A patch where glutamates and basic residues lie among small and aliphatic side chains poses a double problem: a binder must cover the nonpolar surface without leaving the charges short of partners. The site here was such a patch, mostly helical, on a MarR family DNA-binding transcriptional regulator from Aurantimonadaceae, and the binder was a nanobody. All structures and binding outcomes described here came from computation, not from measurement.

Target sequence: MSSSAQQPNISAAASPQSRAFVPSLVNIMKSGRALITLRLAEIGLHSGQDHLLVALDPNGAPQLVSQLAEATGVRASTTSKMLDRLELKGLVTRRSDGPDRRHTMVSLTPEGIALRAEVETLWENVEAYIMRGCADGEEEDVRHAASRLDALMTERLRRLR

Starting nanobody: QVQLQESGGGLVQAGGSLRLSCAASGSTEDFLIFGWYRQAPGKEREFVAAIGRFGGTVYADSVKGRFTISRDNAKNTVYLQMNSLKPEDTAVYYCAVSLLFASSGKYWGQGTQVTVSS

Predicted complex (target, then binder):
């Protein structure tokens, strides 16, 4: 028999903790980006370029810019500006099939693939840094909660479309 | 202003090994990515391997499992350990480096010849 989890104290009917949820969520987003941004400077990247690099195929397979924008949840114009900067650094290449920008393909260069792997390592290091504050066994709970929040919020956003 | 000094090339028997080195200097900022490229006679320069500051690597399919790239950040030096060499690996090998912040392209070494005899 697995040990049943005590519902900890959500005696929670209208408690102040339920109202603290949204401010905490905002701070988590702010703090998370700040922690990542500090590390990104060590590999010459700006905020958001990490997310874009990781969304690109790790083997350098071409992807449509429109699909990349959708996958990252960023407007196509913003995605295009970020790609401009990555291309100047030699990390991506773009190719169009004619004059229609909707058919622009983007892929990582070999240098981009190496840097993408470094972004993933950077994210792992930030995770480890954050998790140093966890009590034994708490890490799994934190990861699970983050995964659930991501899923819940993503579904709510989808319904607003 | 960036200078790259390559070494370690030579003649080797098929199945043998060589270790290339490339030391970079002349920059006020750190080096971001070291790479190795090669060019056989009559062919275009092709990618071999690259390594980032924190050890992220990428290899061309033709060398995976046989070649290993590594770097020593304290010495600003990149290495290419080439094992199980084949005649098809015969080429001039070029070291390349990009800088941490500058958006300019790559800086290239002079090349070192690797010849693999059957």
């Amino acid at each position: 028999m697995s040990s049943s989890a005590q519902q900890p104290n959500i005696s929670a009917a209208a408690s102040p903790q339920s109202r603290a949820f949204v401010p905490s969520l905002v701070n988590i987003m702010k703090s998370g980006r700040a922690l990542i941004t500090l590390r990104l400077a060590e590999i010459g990247l700006h905020s958001g370029q990490d997310h874009l690099l990781v969304a690109l195929d790790p083997n350098g397979a071409p992807q449509l810019v429109s699909q990349l924008a959708e996958a990252t949840g960023v407007r196509a114009s913003t995605t295009s500006k970020m790609l401009d900067r990555l291309e100047l650094k030699g990390l991506v290449t773009r190719r169009s099939d004619g004059p229609d920008r909707r058919h622009t393909m983007v892929s990582l260069t070999p240098e981009g693939i190496a840097l993408r792997a470094e972004v993933e390592t950077l994210w792992e290091n930030v995770e480890a840094y954050i998790m140093r504050g966890c009590a034994d066994g708490e890490e799994e709970d934190v990861r699970h909660a983050a995964s659930r929040l991501d899923a819940l919020m993503t579904e709510r956003l989808r319904r607003l479309r | 202003q960036v200078q790259l000094q390559e070494s370690g090339g030579g003649l080797v028997q098929a199945g043998g090994s060589l270790r290339l080195s490339c030391a970079a200097s002349g920059s006020t900022e750190d080096f971001l990515i070291f790479g190795w490229y090669r060019q056989a006679p009559g062919k275009e320069r092709e990618f071999v391997a690259a390594i980032g500051r924190f050890g992220g690597t990428v290899y061309a399919d033709s060398v995976k499992g046989r070649f290993t790239i590594s770097r020593d950040n304290a010495k600003n030096t990149v290495y290419l350990q080439m094992n199980s060499l084949k005649p098809e690996d015969t080429a001039v090998y070029y070291c390349a480096v990009s800088l941490l912040f500058a958006s300019s392209g790559k800086y290239w070494g002079q090349g070192t010849q690797v010849t693999v005899s059957s």

Numbering runs sequentially along each chain rather than by an antibody scheme. In the starting model, the nanobody's CDR2 lay against target E42, I43, E118 and the stretch from P110 to A114. CDR1 touched target I43 and E111, while CDR3 reached those two plus G44 and K89. Framework Y37 hydrogen-bonded to target E111, and framework F47 rested on target P110. Each design was made from, and compared with, the best so far, called the incumbent.

## Design 1: G52R and F54W

Together, G52R and F54W in CDR2 were predicted to diminish binding sharply. G52 had grazed target A114 and E118, while F54 had packed against target I43 and E118, its backbone hydrogen-bonding to the latter. The variant could not be placed reliably. Both edits added bulk and may have crowded the loop, but their effects could not be separated.

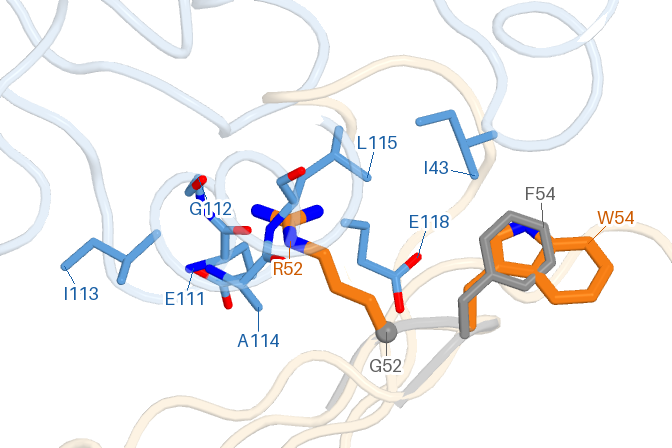
G52R and F54W laid onto the earlier pose near target I43, A114 and E118, with old side chains gray, new ones orange and target residues blue. Only one of the repeated predictions is pictured each time, with dashes for its possible hydrogen bonds; only those that persist from model to model count as bonds in the text.

## Design 2: R53L

R53L in CDR2 was far inferior by the score. The arginine had hydrogen-bonded to the backbone of target E42, and its own backbone to target E118. No dependable pose emerged with leucine, which offers neither a side-chain donor nor a positive charge to these acidic neighbors.

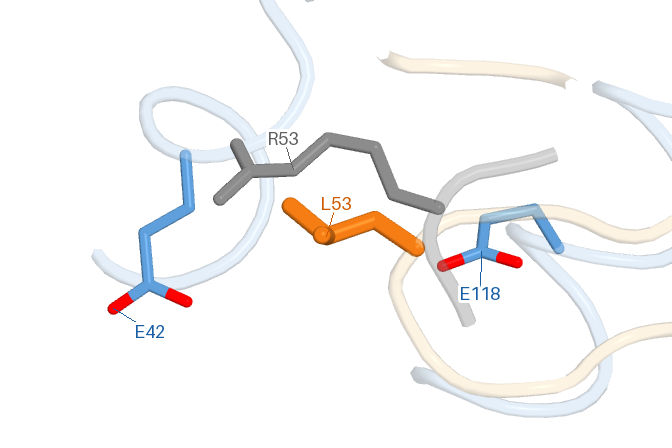
R53L with target E42 and E118.

## Design 3: F54G and L100F

The pairing of F54G in CDR2 with L100F in CDR3 underperformed in silico. Glycine removed the ring that had covered target I43 and E118. Phenylalanine enlarged a residue that had fitted against target I43 and G44 while its backbone bonded to target K89. The new pose was uncertain, and either edit could have been responsible.

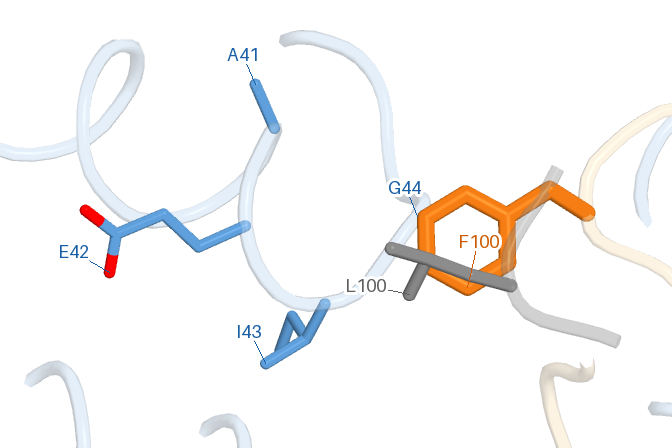
L100F beside target A41, E42, I43 and G44.

## Design 4: I33T

I33T in CDR1 was predicted to be strongly deleterious. I33 had packed against target E111, and the threonine variant had no trustworthy placement. A glutamate has a nonpolar stem as well as a charged tip, so the smaller, more polar threonine may have covered it less well.

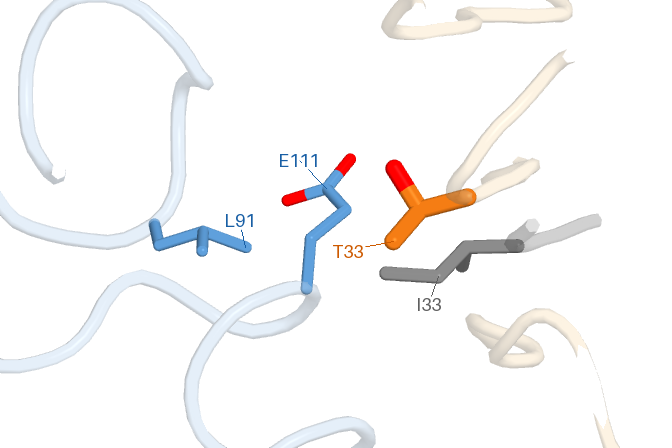
I33T near target L91 and E111.

## Design 5: L32Y

With L32Y in CDR1, the nanobody underperformed badly in silico. Leucine had made a hydrophobic contact with target I43. Tyrosine's longer, rigid side chain may not have fitted there, although the modelled complex was too uncertain to show a clash.

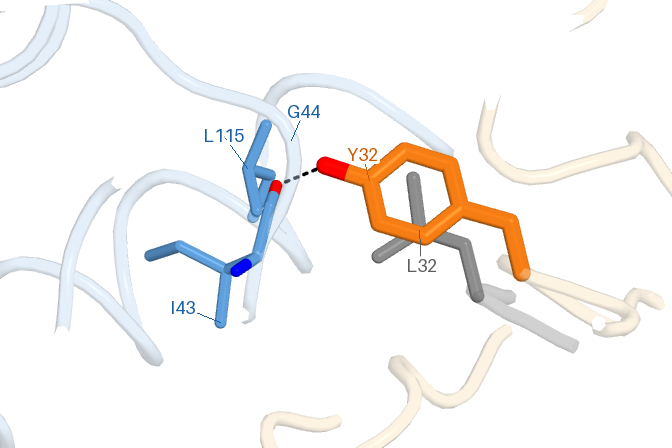
L32Y among target I43, G44 and L115.

## Design 6: F54P and L100F

Combining F54P with L100F was predicted to diminish binding greatly. Both original residues had touched target I43, and the variant lacked a reliable pose. It differed from design 3 only at position 54 and fell further, suggesting that proline suited this spot even less than glycine. Proline has no amide hydrogen, so it probably could not keep the backbone bond to target E118.

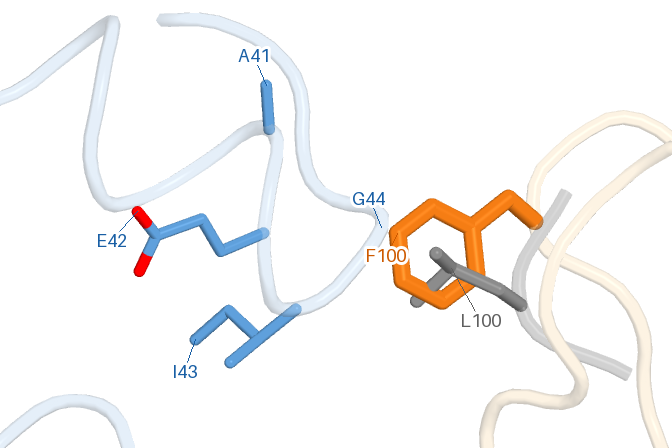
L100F with target A41 through G44.

## Design 7: F101I

F101I in CDR3 was predicted to be neutral, and the incumbent stayed. The phenylalanine had lain on target G44, whereas isoleucine only brushed target K89. The neighboring L100 also lost its contact with target G44 and its backbone bond to K89. The contacts did not explain why these losses cost so little.

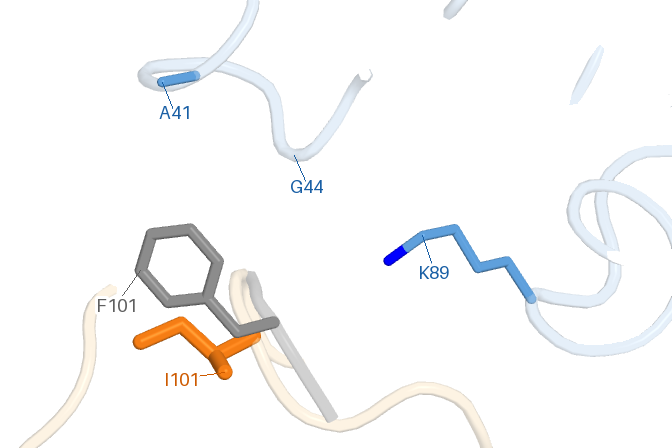
F101I near target A41, G44 and K89.

## Design 8: R53Q

R53Q was inferior to the incumbent by the score. Without a credible pose, the former bonds to target E42 and E118 could not be traced. Glutamine can donate hydrogen bonds but is uncharged, so its smaller setback relative to leucine suggested that polarity replaced only part of what arginine supplied.

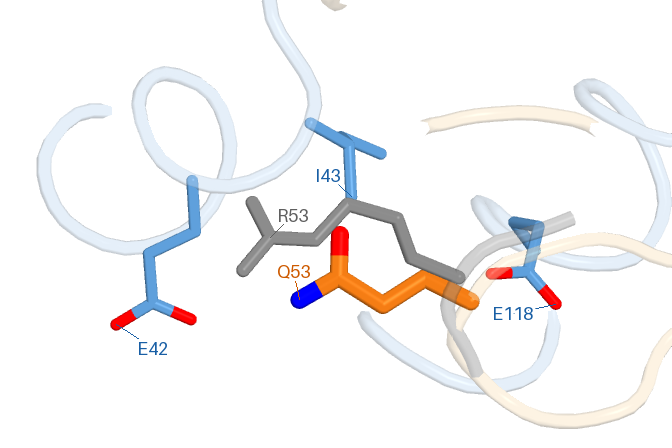
R53Q with target E42, I43 and E118.

## Design 9: S98I

S98I in CDR3 was predicted to boost binding greatly, and this design became the incumbent. Serine had made no consistent contact, but isoleucine packed against target K89 and E111, presumably along their nonpolar stems.

Other contacts appeared with it. The nanobody's A102 backbone bonded to target K89, its G105 formed a backbone-to-backbone hydrogen bond with target L88, and its L32 reached target L115. Filling an unused space may have seated CDR3 more firmly.

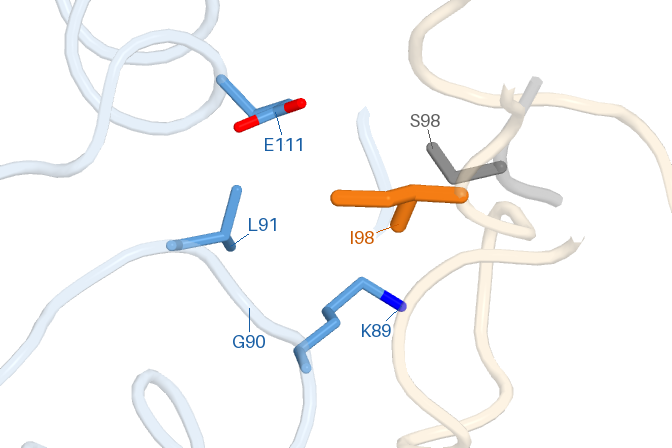
S98I among target K89, G90, L91 and E111.

## Design 10: R53K

R53K was level with the incumbent by the score and was not adopted. Lysine reproduced both the bond to the target E42 backbone and the main-chain bond to target E118. Set beside leucine and glutamine, this suggested that a long, positively charged donor mattered more than arginine's particular shape.

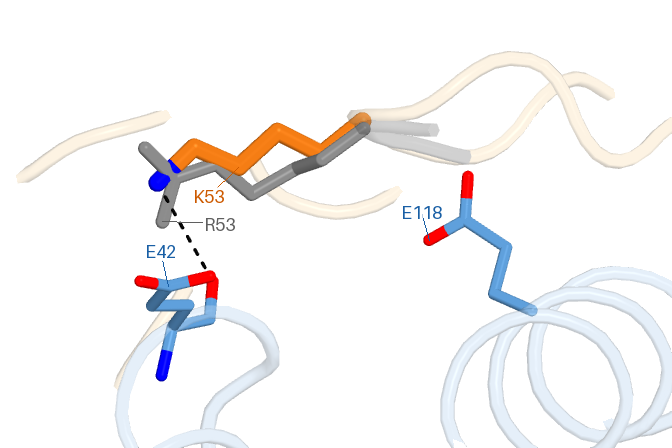
R53K with target E42 and E118.

## Design 11: F54Q

The predicted effect of F54Q was neutral, leaving the incumbent in place. Like phenylalanine, glutamine packed against target I43 and E118 and kept the backbone bond to E118. An aromatic ring therefore seemed dispensable, provided the side chain had enough reach.

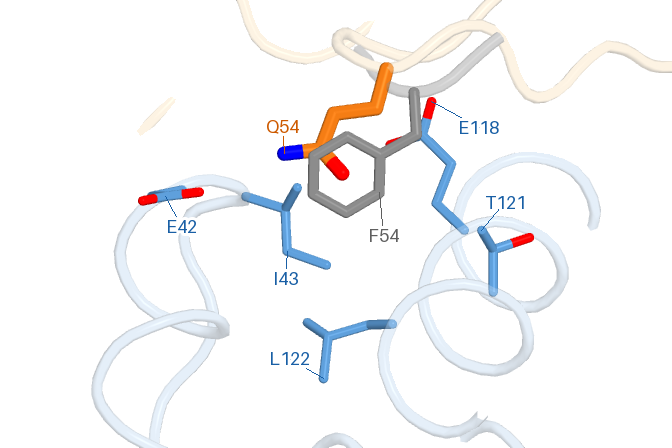
F54Q near target E42, I43, E118, T121 and L122.

## Design 12: G56A

G56A in CDR2 outperformed the incumbent in silico and was carried forward alongside S98I. Glycine had offered only a backbone hydrogen bond to target E118. Alanine kept it and added packing against target A114 and E118, its methyl group apparently filling a small gap. Elsewhere, the nanobody's V58 regained contact with target P110, while its S103 lost contact with target L88.

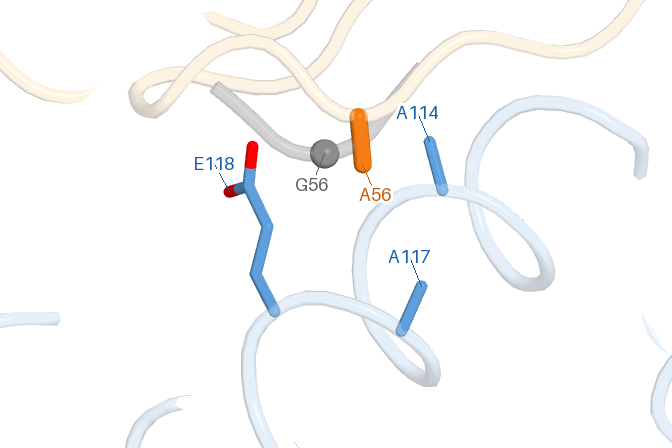
G56A against target A114, A117 and E118.

## Design 13: G52A and R53K

G52A with R53K was predicted to be beneficial, and both edits entered the incumbent. Where glycine had scarcely reached target A114 and E118, alanine packed against both. Position 53 traded arginine's backbone bond to target E118 for a bond from lysine to the target E42 backbone. The nanobody's F54 also gained contact with target E42, and its L99 and F101 backbones bonded to target K89.

R53K alone had been neutral in an earlier background, which hinted that the methyl at 52 helped, but G52A was never tested by itself.

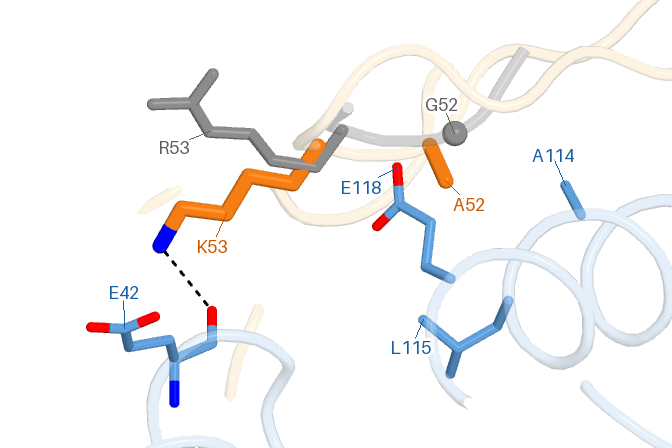
G52A and R53K with target E42, A114, L115 and E118.

## Design 14: A56P

A56P underperformed the incumbent in silico. Proline packed against target A117 and E118, but gave up alanine's contact with A114 and its backbone bond to E118. The nanobody's G55 lost its own bond to target E118, and its I98 lost contact with target G90. The likely cause was that proline removed an amide donor and constrained the turn.

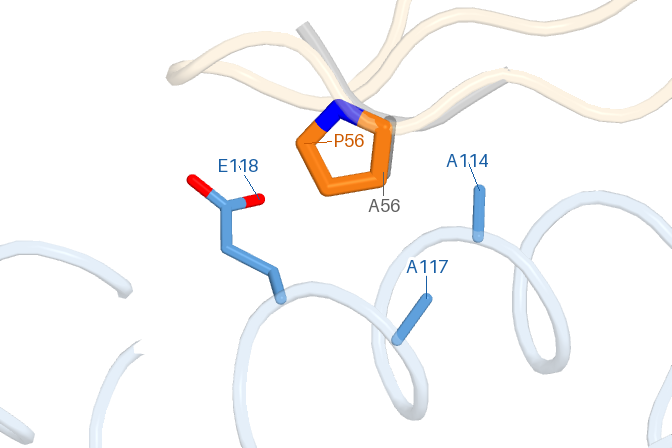
A56P beside target A114, A117 and E118.

## Design 15: F54N

F54N was predicted to diminish binding and was not kept. Asparagine retained the packing and backbone bond with target E118 but no longer reached target E42 or I43. The nanobody's G55 and A56 both lost their backbone bonds to target E118, and A56 stopped packing against it. Glutamine, one carbon longer, had been tolerated in an earlier incumbent, so asparagine was probably too short to brace the loop.

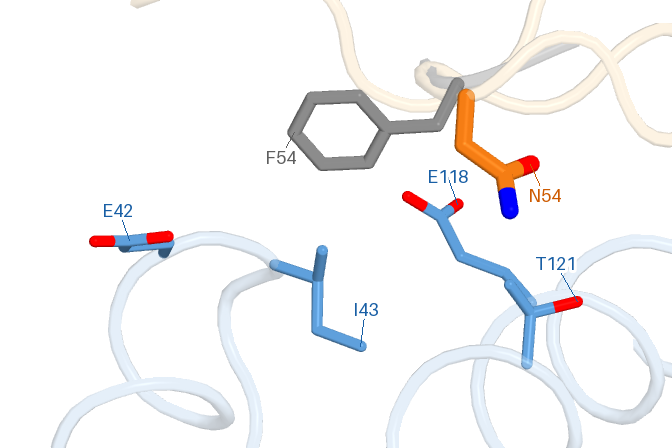
F54N with target E42, I43, E118 and T121.

## What the predictions favored

The best design overall was design 13, carrying G52A, R53K, G56A and S98I. It was far superior to the start by the score, and its interface was modelled with confidence.

Final nanobody: QVQLQESGGGLVQAGGSLRLSCAASGSTEDFLIFGWYRQAPGKEREFVAAIAKFGATVYADSVKGRFTISRDNAKNTVYLQMNSLKPEDTAVYYCAVILLFASSGKYWGQGTQVTVSS

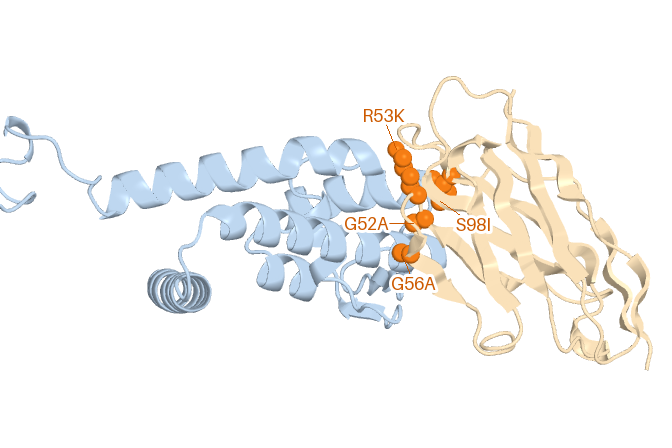
The final complex, with the target pale blue, the nanobody pale orange and side chains that differ from the start as orange spheres.

The predictions favored a binder that met this target's charges largely with backbone hydrogen bonds and packed closely around them. Target E118 was held by the backbone of nanobody residues 54 to 56, and target K89 by that of residues 99 to 102. Target E111 was surrounded by the nanobody's I33, I98, hydrogen-bonding Y37 and salt-bridging K106. Framework F47 and CDR2 V58 covered target P110.

On the nanobody, the preferred side chains were isoleucine at 98 and 33, leucine at 32, alanine at 56 and probably 52, and lysine or arginine at 53. Position 54 appeared to need enough length to reach target I43, while 101 accepted phenylalanine or isoleucine. The predictions argued against uncharged residues at 53, proline in the CDR2 turn, asparagine at 54, tyrosine at 32 and threonine at 33. Arginine at 52, tryptophan or glycine at 54 and phenylalanine at 100 appeared only in unfavorable pairs, so the case against each was less certain.